An aspartate on one of the target's helices offers its negative charge to the starting nanobody, which meets it with a lysine, an arginine and a tyrosine. The target is a DUF2089 domain-containing protein from the Bacteroidota/Chlorobiota group, and the sequence may represent just one domain of it. All the structures and changes in binding described here come from computation, not from experiment.

Target: MSEMEKRDSVLPVKCPSCNSGLVIKSLFCKNCETTVTGLYELPKILLLEKDELDFIHSFVKNSGSLKEMAKEMKLSYPTVRNYLNDLIEKLNQMENEHK

Starting nanobody: QVQLVESGGGLVQAGGSLRLSCAASRRTDDEYVMAWFRQAPGKEREFVAKIYWAIPFPTYGDSVKGRFTISRDKGKNTVYLQMDSLKPEDTAVYYCAARSADPRLNSPENVEYWGQGTQVTVSS

Residues are numbered sequentially along each chain, not by an antibody scheme. The aspartate is target Asp86, and its partners are binder Lys50 and Tyr52 in CDR2 and Arg104 in CDR3. Each step is compared with the reference, the best design so far, which at first is the starting nanobody.

## Step 1: CDR1 and CDR2 together

Glu31Asp + Ile55Gly is predicted to bind worse. In the reference, binder Glu31 in CDR1 hydrogen-bonds to target Ser76 and Thr79, while Ile55 in CDR2 rests against target Met73 and Tyr83. The substitutions shorten the first side chain and delete the second. The variant has no reliable modelled pose, and either could be responsible.

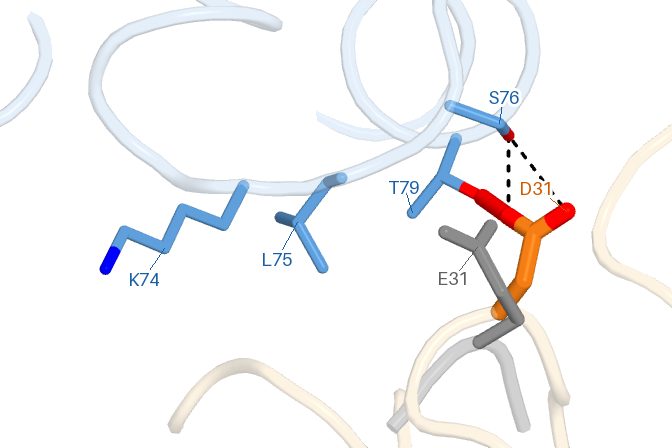
Glu31Asp near target Ser76 and Thr79, with the old side chain gray, the new one orange and target residues blue. Here and below, any dashes link polar atoms that lie close in one sampled model; the text counts only contacts that most of the models share.

## Step 2: Positions 31 and 105

Glu31Asp + Leu105His is inferior by the score. Binder Leu105 in CDR3 has no stable contact to lose, which casts suspicion on the shortened acid at position 31. With the variant's placement uncertain, though, histidine cannot be cleared.

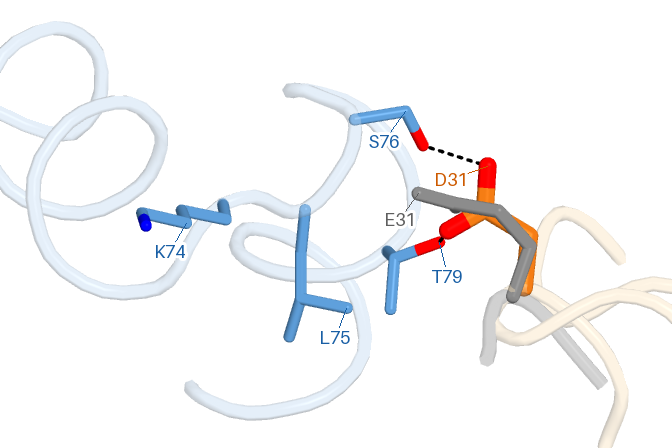
Glu31Asp beside target Leu75, Ser76 and Thr79.

## Step 3: Trimming CDR2

Tyr52Phe + Ile55Val is also predicted to bind worse. Binder Tyr52 lies against target Asn82, Tyr83 and Asp86, hydrogen-bonding to Asp86 and the Asn82 backbone. Phenylalanine keeps the ring without its hydroxyl, and valine offers less nonpolar surface than isoleucine. Either loss could matter, but no dependable pose emerges.

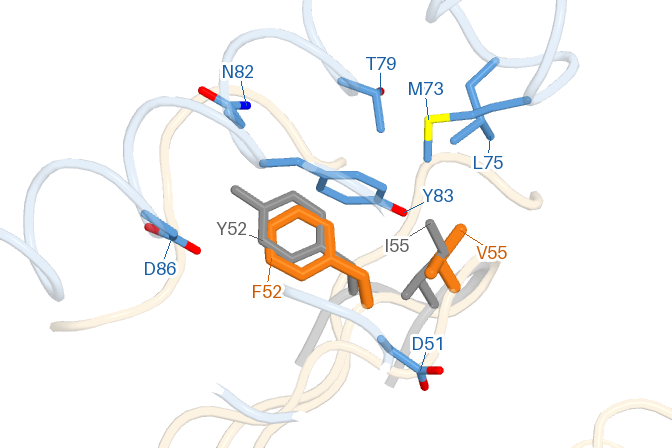
Tyr52Phe + Ile55Val with target Met73, Asn82, Tyr83 and Asp86.

## Step 4: Position 55 alone

By itself, Ile55Gly is inferior by the score. Glycine has no side chain to cover target Met73 and Tyr83, and it makes the loop more flexible. The variant cannot be placed with confidence, but the result suggests that isoleucine's hydrophobic contact is valuable.

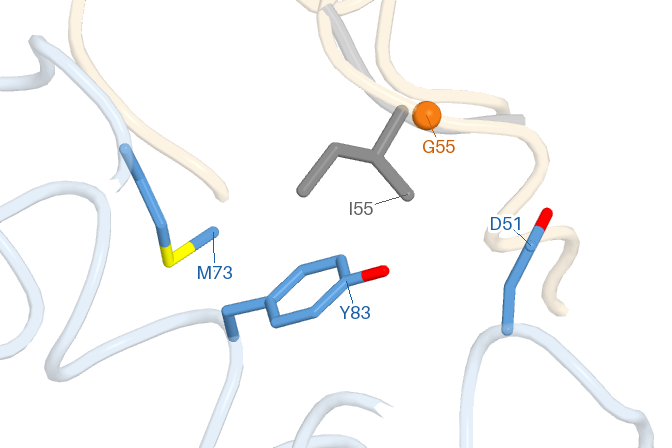
Ile55Gly near target Met73 and Tyr83, with the variant overlaid on the earlier design's pose.

## Step 5: Around target Asn82

The prediction for Tyr52Val + Ala101Leu + Arg104Gly is worse binding. In the reference, binder Arg104 forms salt bridges with target Asp86 and Glu89, and Ala101 in CDR3 sits against target Thr79. The variant gives up that charge and the Tyr52 hydroxyl while adding bulk at 101. Its pose is unresolved, and the effects cannot be separated.

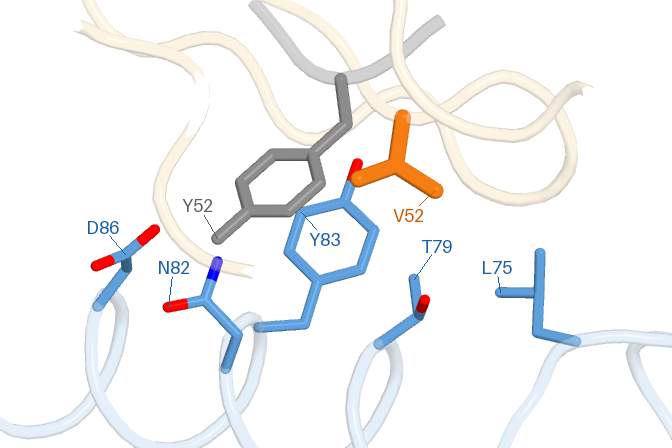
Tyr52Val with target Asn82, Tyr83 and Asp86.

## Step 6: Positions 52 and 101

Tyr52Asn + Ala101Leu is inferior by the score, even with binder Arg104 intact. Asparagine can donate hydrogen bonds but lacks tyrosine's reach and ring, and leucine may crowd target Thr79. Both explanations are tentative, as the modelled complex is unreliable.

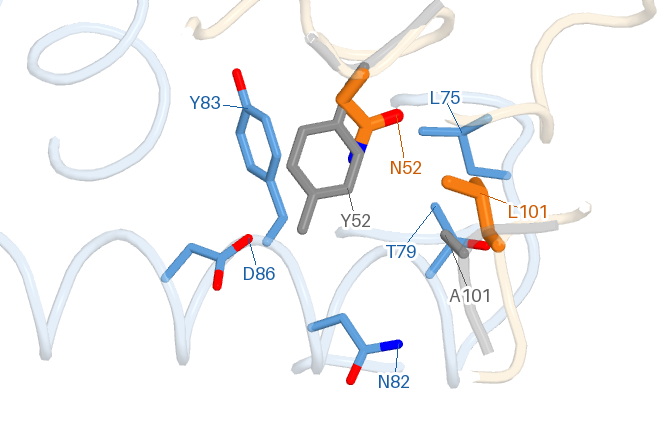
Tyr52Asn + Ala101Leu near target Thr79, Asn82 and Asp86, superimposed on the earlier design's pose.

## Step 7: Position 31 alone

Glu31Asp on its own is predicted to bind worse. Aspartate keeps the charge but is one methylene shorter. No trustworthy pose shows where it goes, but it plausibly falls short of the target's Ser76 and Thr79 hydroxyls and Ser76 backbone, which glutamate reaches.

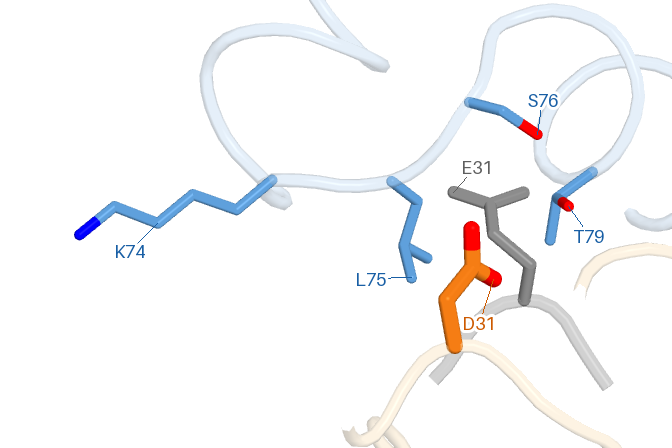
Glu31Asp and the target's Lys74, Leu75, Ser76 and Thr79.

## Step 8: Position 54

Ala54Leu proves inferior by the score. Binder Ala54 in CDR2 touches target Leu75, so a larger hydrophobic group might seem a natural fit. The variant finds no convincing pose, however, and there may be room for little more than a methyl group.

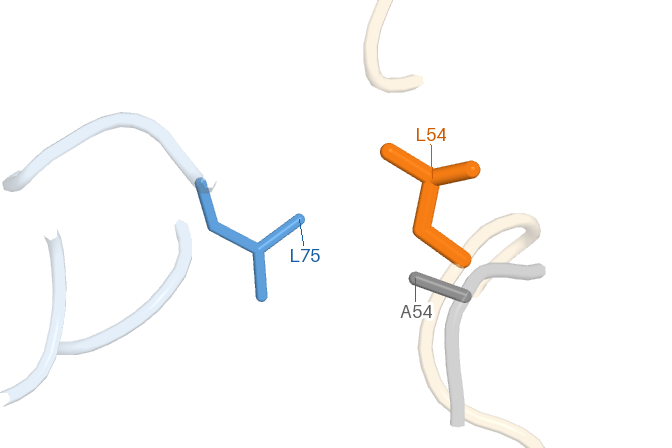
Ala54Leu next to target Leu75.

## Step 9: The edges of the interface

Asp30Asn + Pro58Ala is predicted to bind better and becomes the reference. Binder residue 30 in CDR1 only grazes target Leu75 before and after, and residue 58 in CDR2 loses a marginal contact with target Glu52. Its neighbors Phe57 and Thr59, however, now lie against target Asp86. Removing proline may let the loop settle, and removing a negative charge may suit this acidic site, but neither effect is isolated.

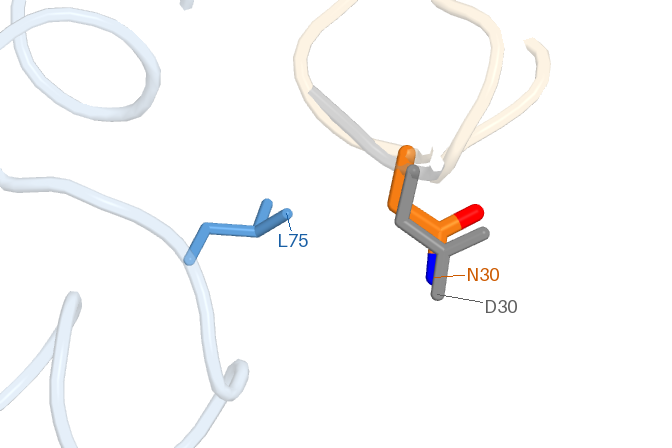
Asp30Asn alongside target Leu75.

## Step 10: Positions 31, 52 and 57

Glu31Leu + Tyr52Ser + Phe57Trp is far inferior by the score. Leucine cannot make the hydrogen bonds of binder Glu31, and serine is much shorter than Tyr52. Tryptophan enlarges Phe57, which is nestled against target Glu52, Tyr83, Asp86 and Leu87. With no credible pose, the loss cannot be assigned to any one substitution.

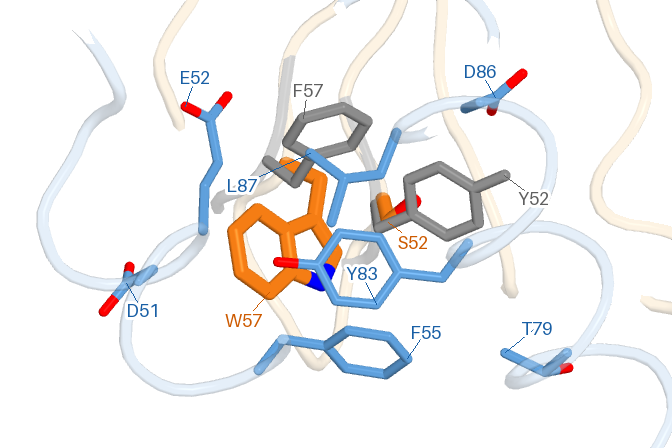
Phe57Trp + Tyr52Ser near target Tyr83, Asp86 and Leu87, laid over the earlier design's pose.

## Step 11: Position 31 in a new background

Made on the current reference, Glu31Asp is again predicted to bind worse. Binder Glu31 here keeps its hydrogen bonds and also leans on target Leu75. The variant's pose remains uncertain, but the repeated result supports a need for glutamate's length.

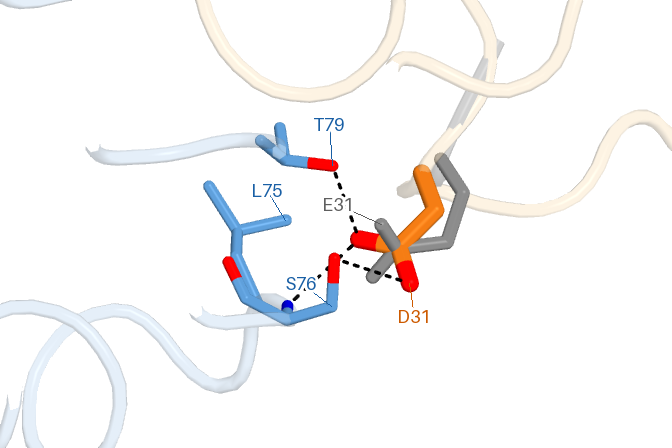
Glu31Asp facing target Leu75, Ser76 and Thr79.

## Step 12: A hydroxyl at position 57

Phe57Tyr is predicted to bind far worse. The only addition is a hydroxyl, on a binder ring that rests against target Tyr83 and Leu87. Burying a polar group without a partner is costly, and it may also clash. That is an inference, since the variant has no well-defined position on the target.

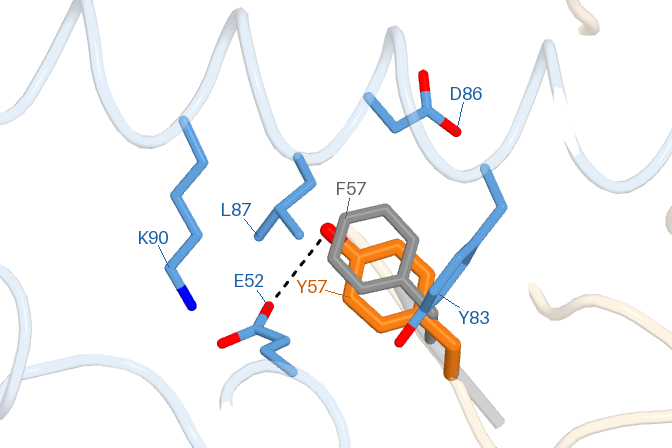
Phe57Tyr among target Glu52, Tyr83, Asp86 and Leu87.

## Step 13: Position 101 alone

Ala101Gly is superior by the score and is carried forward. In the reference, binder Ala101 now only brushes target Thr79 and Asn82. Glycine makes a backbone hydrogen bond to Asn82, and binder Arg104 gains contact with target Asn85. Dropping the methyl group probably lets CDR3 approach the helix more closely.

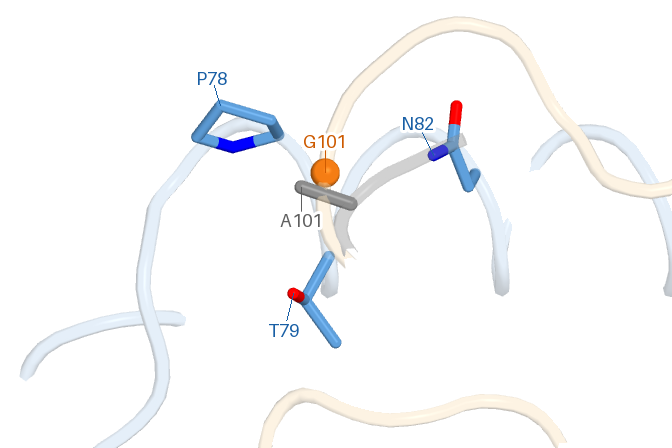
Ala101Gly with target Pro78, Thr79 and Asn82.

## Step 14: Positions 52 and 102

Tyr52His + Asp102Gly is predicted to bind better, giving a new reference. Histidine retains a ring against target Tyr83 and a hydrogen bond to Asp86, though it loses tyrosine's bonds to the target backbone. Binder residue 102 trades a salt bridge with target Arg81 for a backbone hydrogen bond to Asn82, while Gly101 loses its own.

Binder Ile55 gains a backbone hydrogen bond to Tyr83, and Phe57 leaves Asp86 and reaches target Asp51 and Phe55. The smaller ring at 52 may let CDR2 seat more deeply, but the credit belongs to the pair.

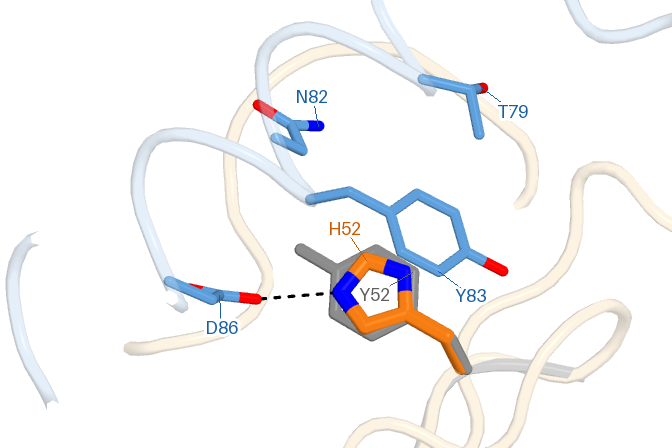
Tyr52His beside target Asn82, Tyr83 and Asp86.

## Step 15: Positions 30, 31 and 106

By the score, Asn30Ile + Glu31Leu + Asn106Lys is far inferior. Binder Asn30 and Asn106 make only glancing contact, with target Leu75 and Glu89 respectively. Losing the Glu31 hydrogen bonds is therefore the likeliest cause, though it is not isolated and the variant's pose is in doubt.

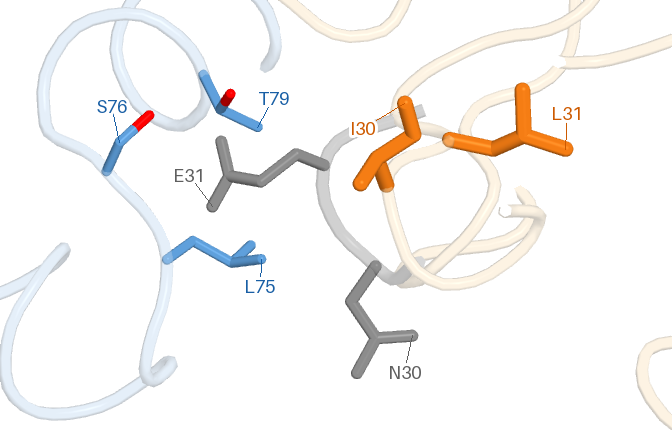
Glu31Leu + Asn30Ile near target Leu75, Ser76 and Thr79, overlaid on the earlier design's pose.

## Step 16: Along CDR3

Gly102Asp + Pro103Lys + Leu105Asn is superior by the score and replaces the reference. Binder Gly101, the restored Asp102 and Lys103 now all hydrogen-bond to target Asn82 through their backbones, and Asp102 also bonds to Thr79. Proline has no backbone NH, so replacing it plausibly helps, although the substitutions are only tested together. Asn105 makes no lasting contact. The gain comes despite binder Arg104 slipping off Asn82 and framework Lys65 losing a salt bridge with target Glu97.

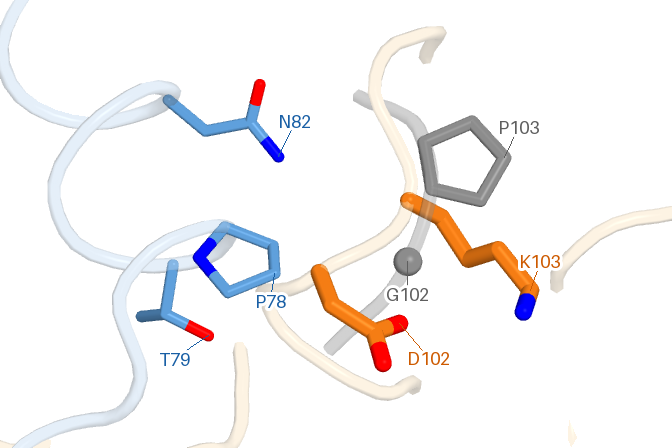
Gly102Asp + Pro103Lys with target Pro78, Thr79 and Asn82.

## Step 17: A polar side chain at 101

Gly101Asn is predicted to bind worse. The binder's asparagine keeps the backbone bond to target Asn82 and adds contact with Thr79. However, binder Asp102 loses its backbone bonds to both, and Glu31 no longer lies against Thr79. The new side chain appears to displace more useful interactions.

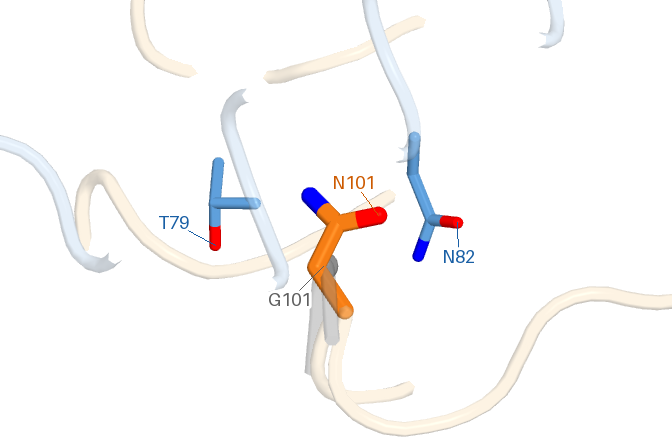
Gly101Asn next to target Thr79 and Asn82.

## Step 18: Tyrosines at 30 and 57

Asn30Tyr + Phe57Tyr is far inferior by the score, and the reference stands. Binder Asn30 is peripheral, whereas Phe57 is surrounded by target Asp51, Glu52, Phe55, Tyr83 and Leu87. The variant cannot be positioned reliably. Step 12 points to the hydroxyl at 57, though Tyr30 may contribute.

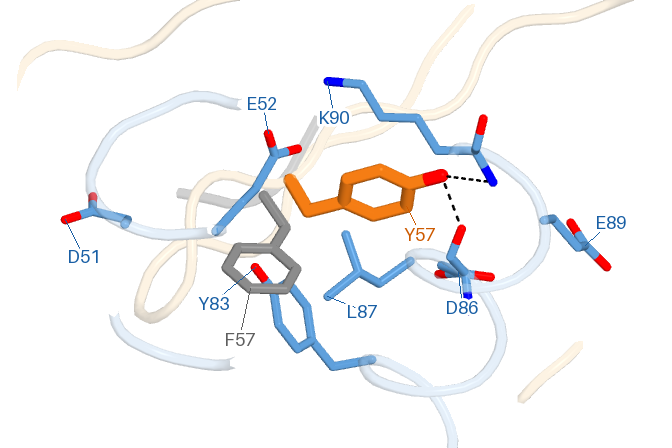
Phe57Tyr amid target Asp51, Glu52, Tyr83 and Leu87.

## The resulting design

The best design is that of step 16, which differs from the start by Asp30Asn + Tyr52His + Pro58Ala + Ala101Gly + Pro103Lys + Leu105Asn. It is predicted to bind far better than the starting nanobody, with moderate confidence in the modelled interface.

Final nanobody: QVQLVESGGGLVQAGGSLRLSCAASRRTDNEYVMAWFRQAPGKEREFVAKIHWAIPFATYGDSVKGRFTISRDKGKNTVYLQMDSLKPEDTAVYYCAARSGDKRNNSPENVEYWGQGTQVTVSS

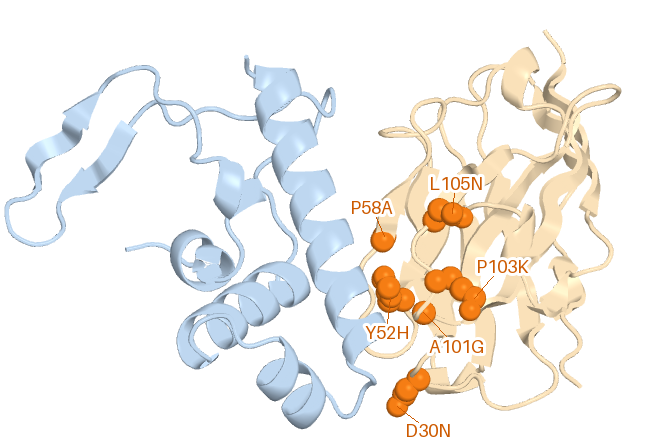
The whole final complex, with the target pale blue, the binder pale orange and side chains that differ from the start as orange spheres.

## What this target wants

The predictions favor glutamate at binder position 31, long enough to reach target Ser76 and Thr79. In CDR2 they favor a small Ala54 against target Leu75, a hydrophobic Ile55 against Met73 and Tyr83, and an unsubstituted Phe57 ring against Phe55, Tyr83 and Leu87.

At binder position 52 they favor a ring that can hydrogen-bond to target Asp86, with histidine in the best design. Binder Lys50 and Arg104 supply salt bridges to Asp86, and Arg104 to Glu89 as well, though neither is tested alone. In CDR3, glycine at 101 and a proline-free backbone through 103 appear to suit target Asn82.

The predictions argue against shortening Glu31, stripping Ile55, adding bulk at 54 or 101 and, especially, putting a hydroxyl on Phe57. The favored designs keep those anchors and adjust the loops around them.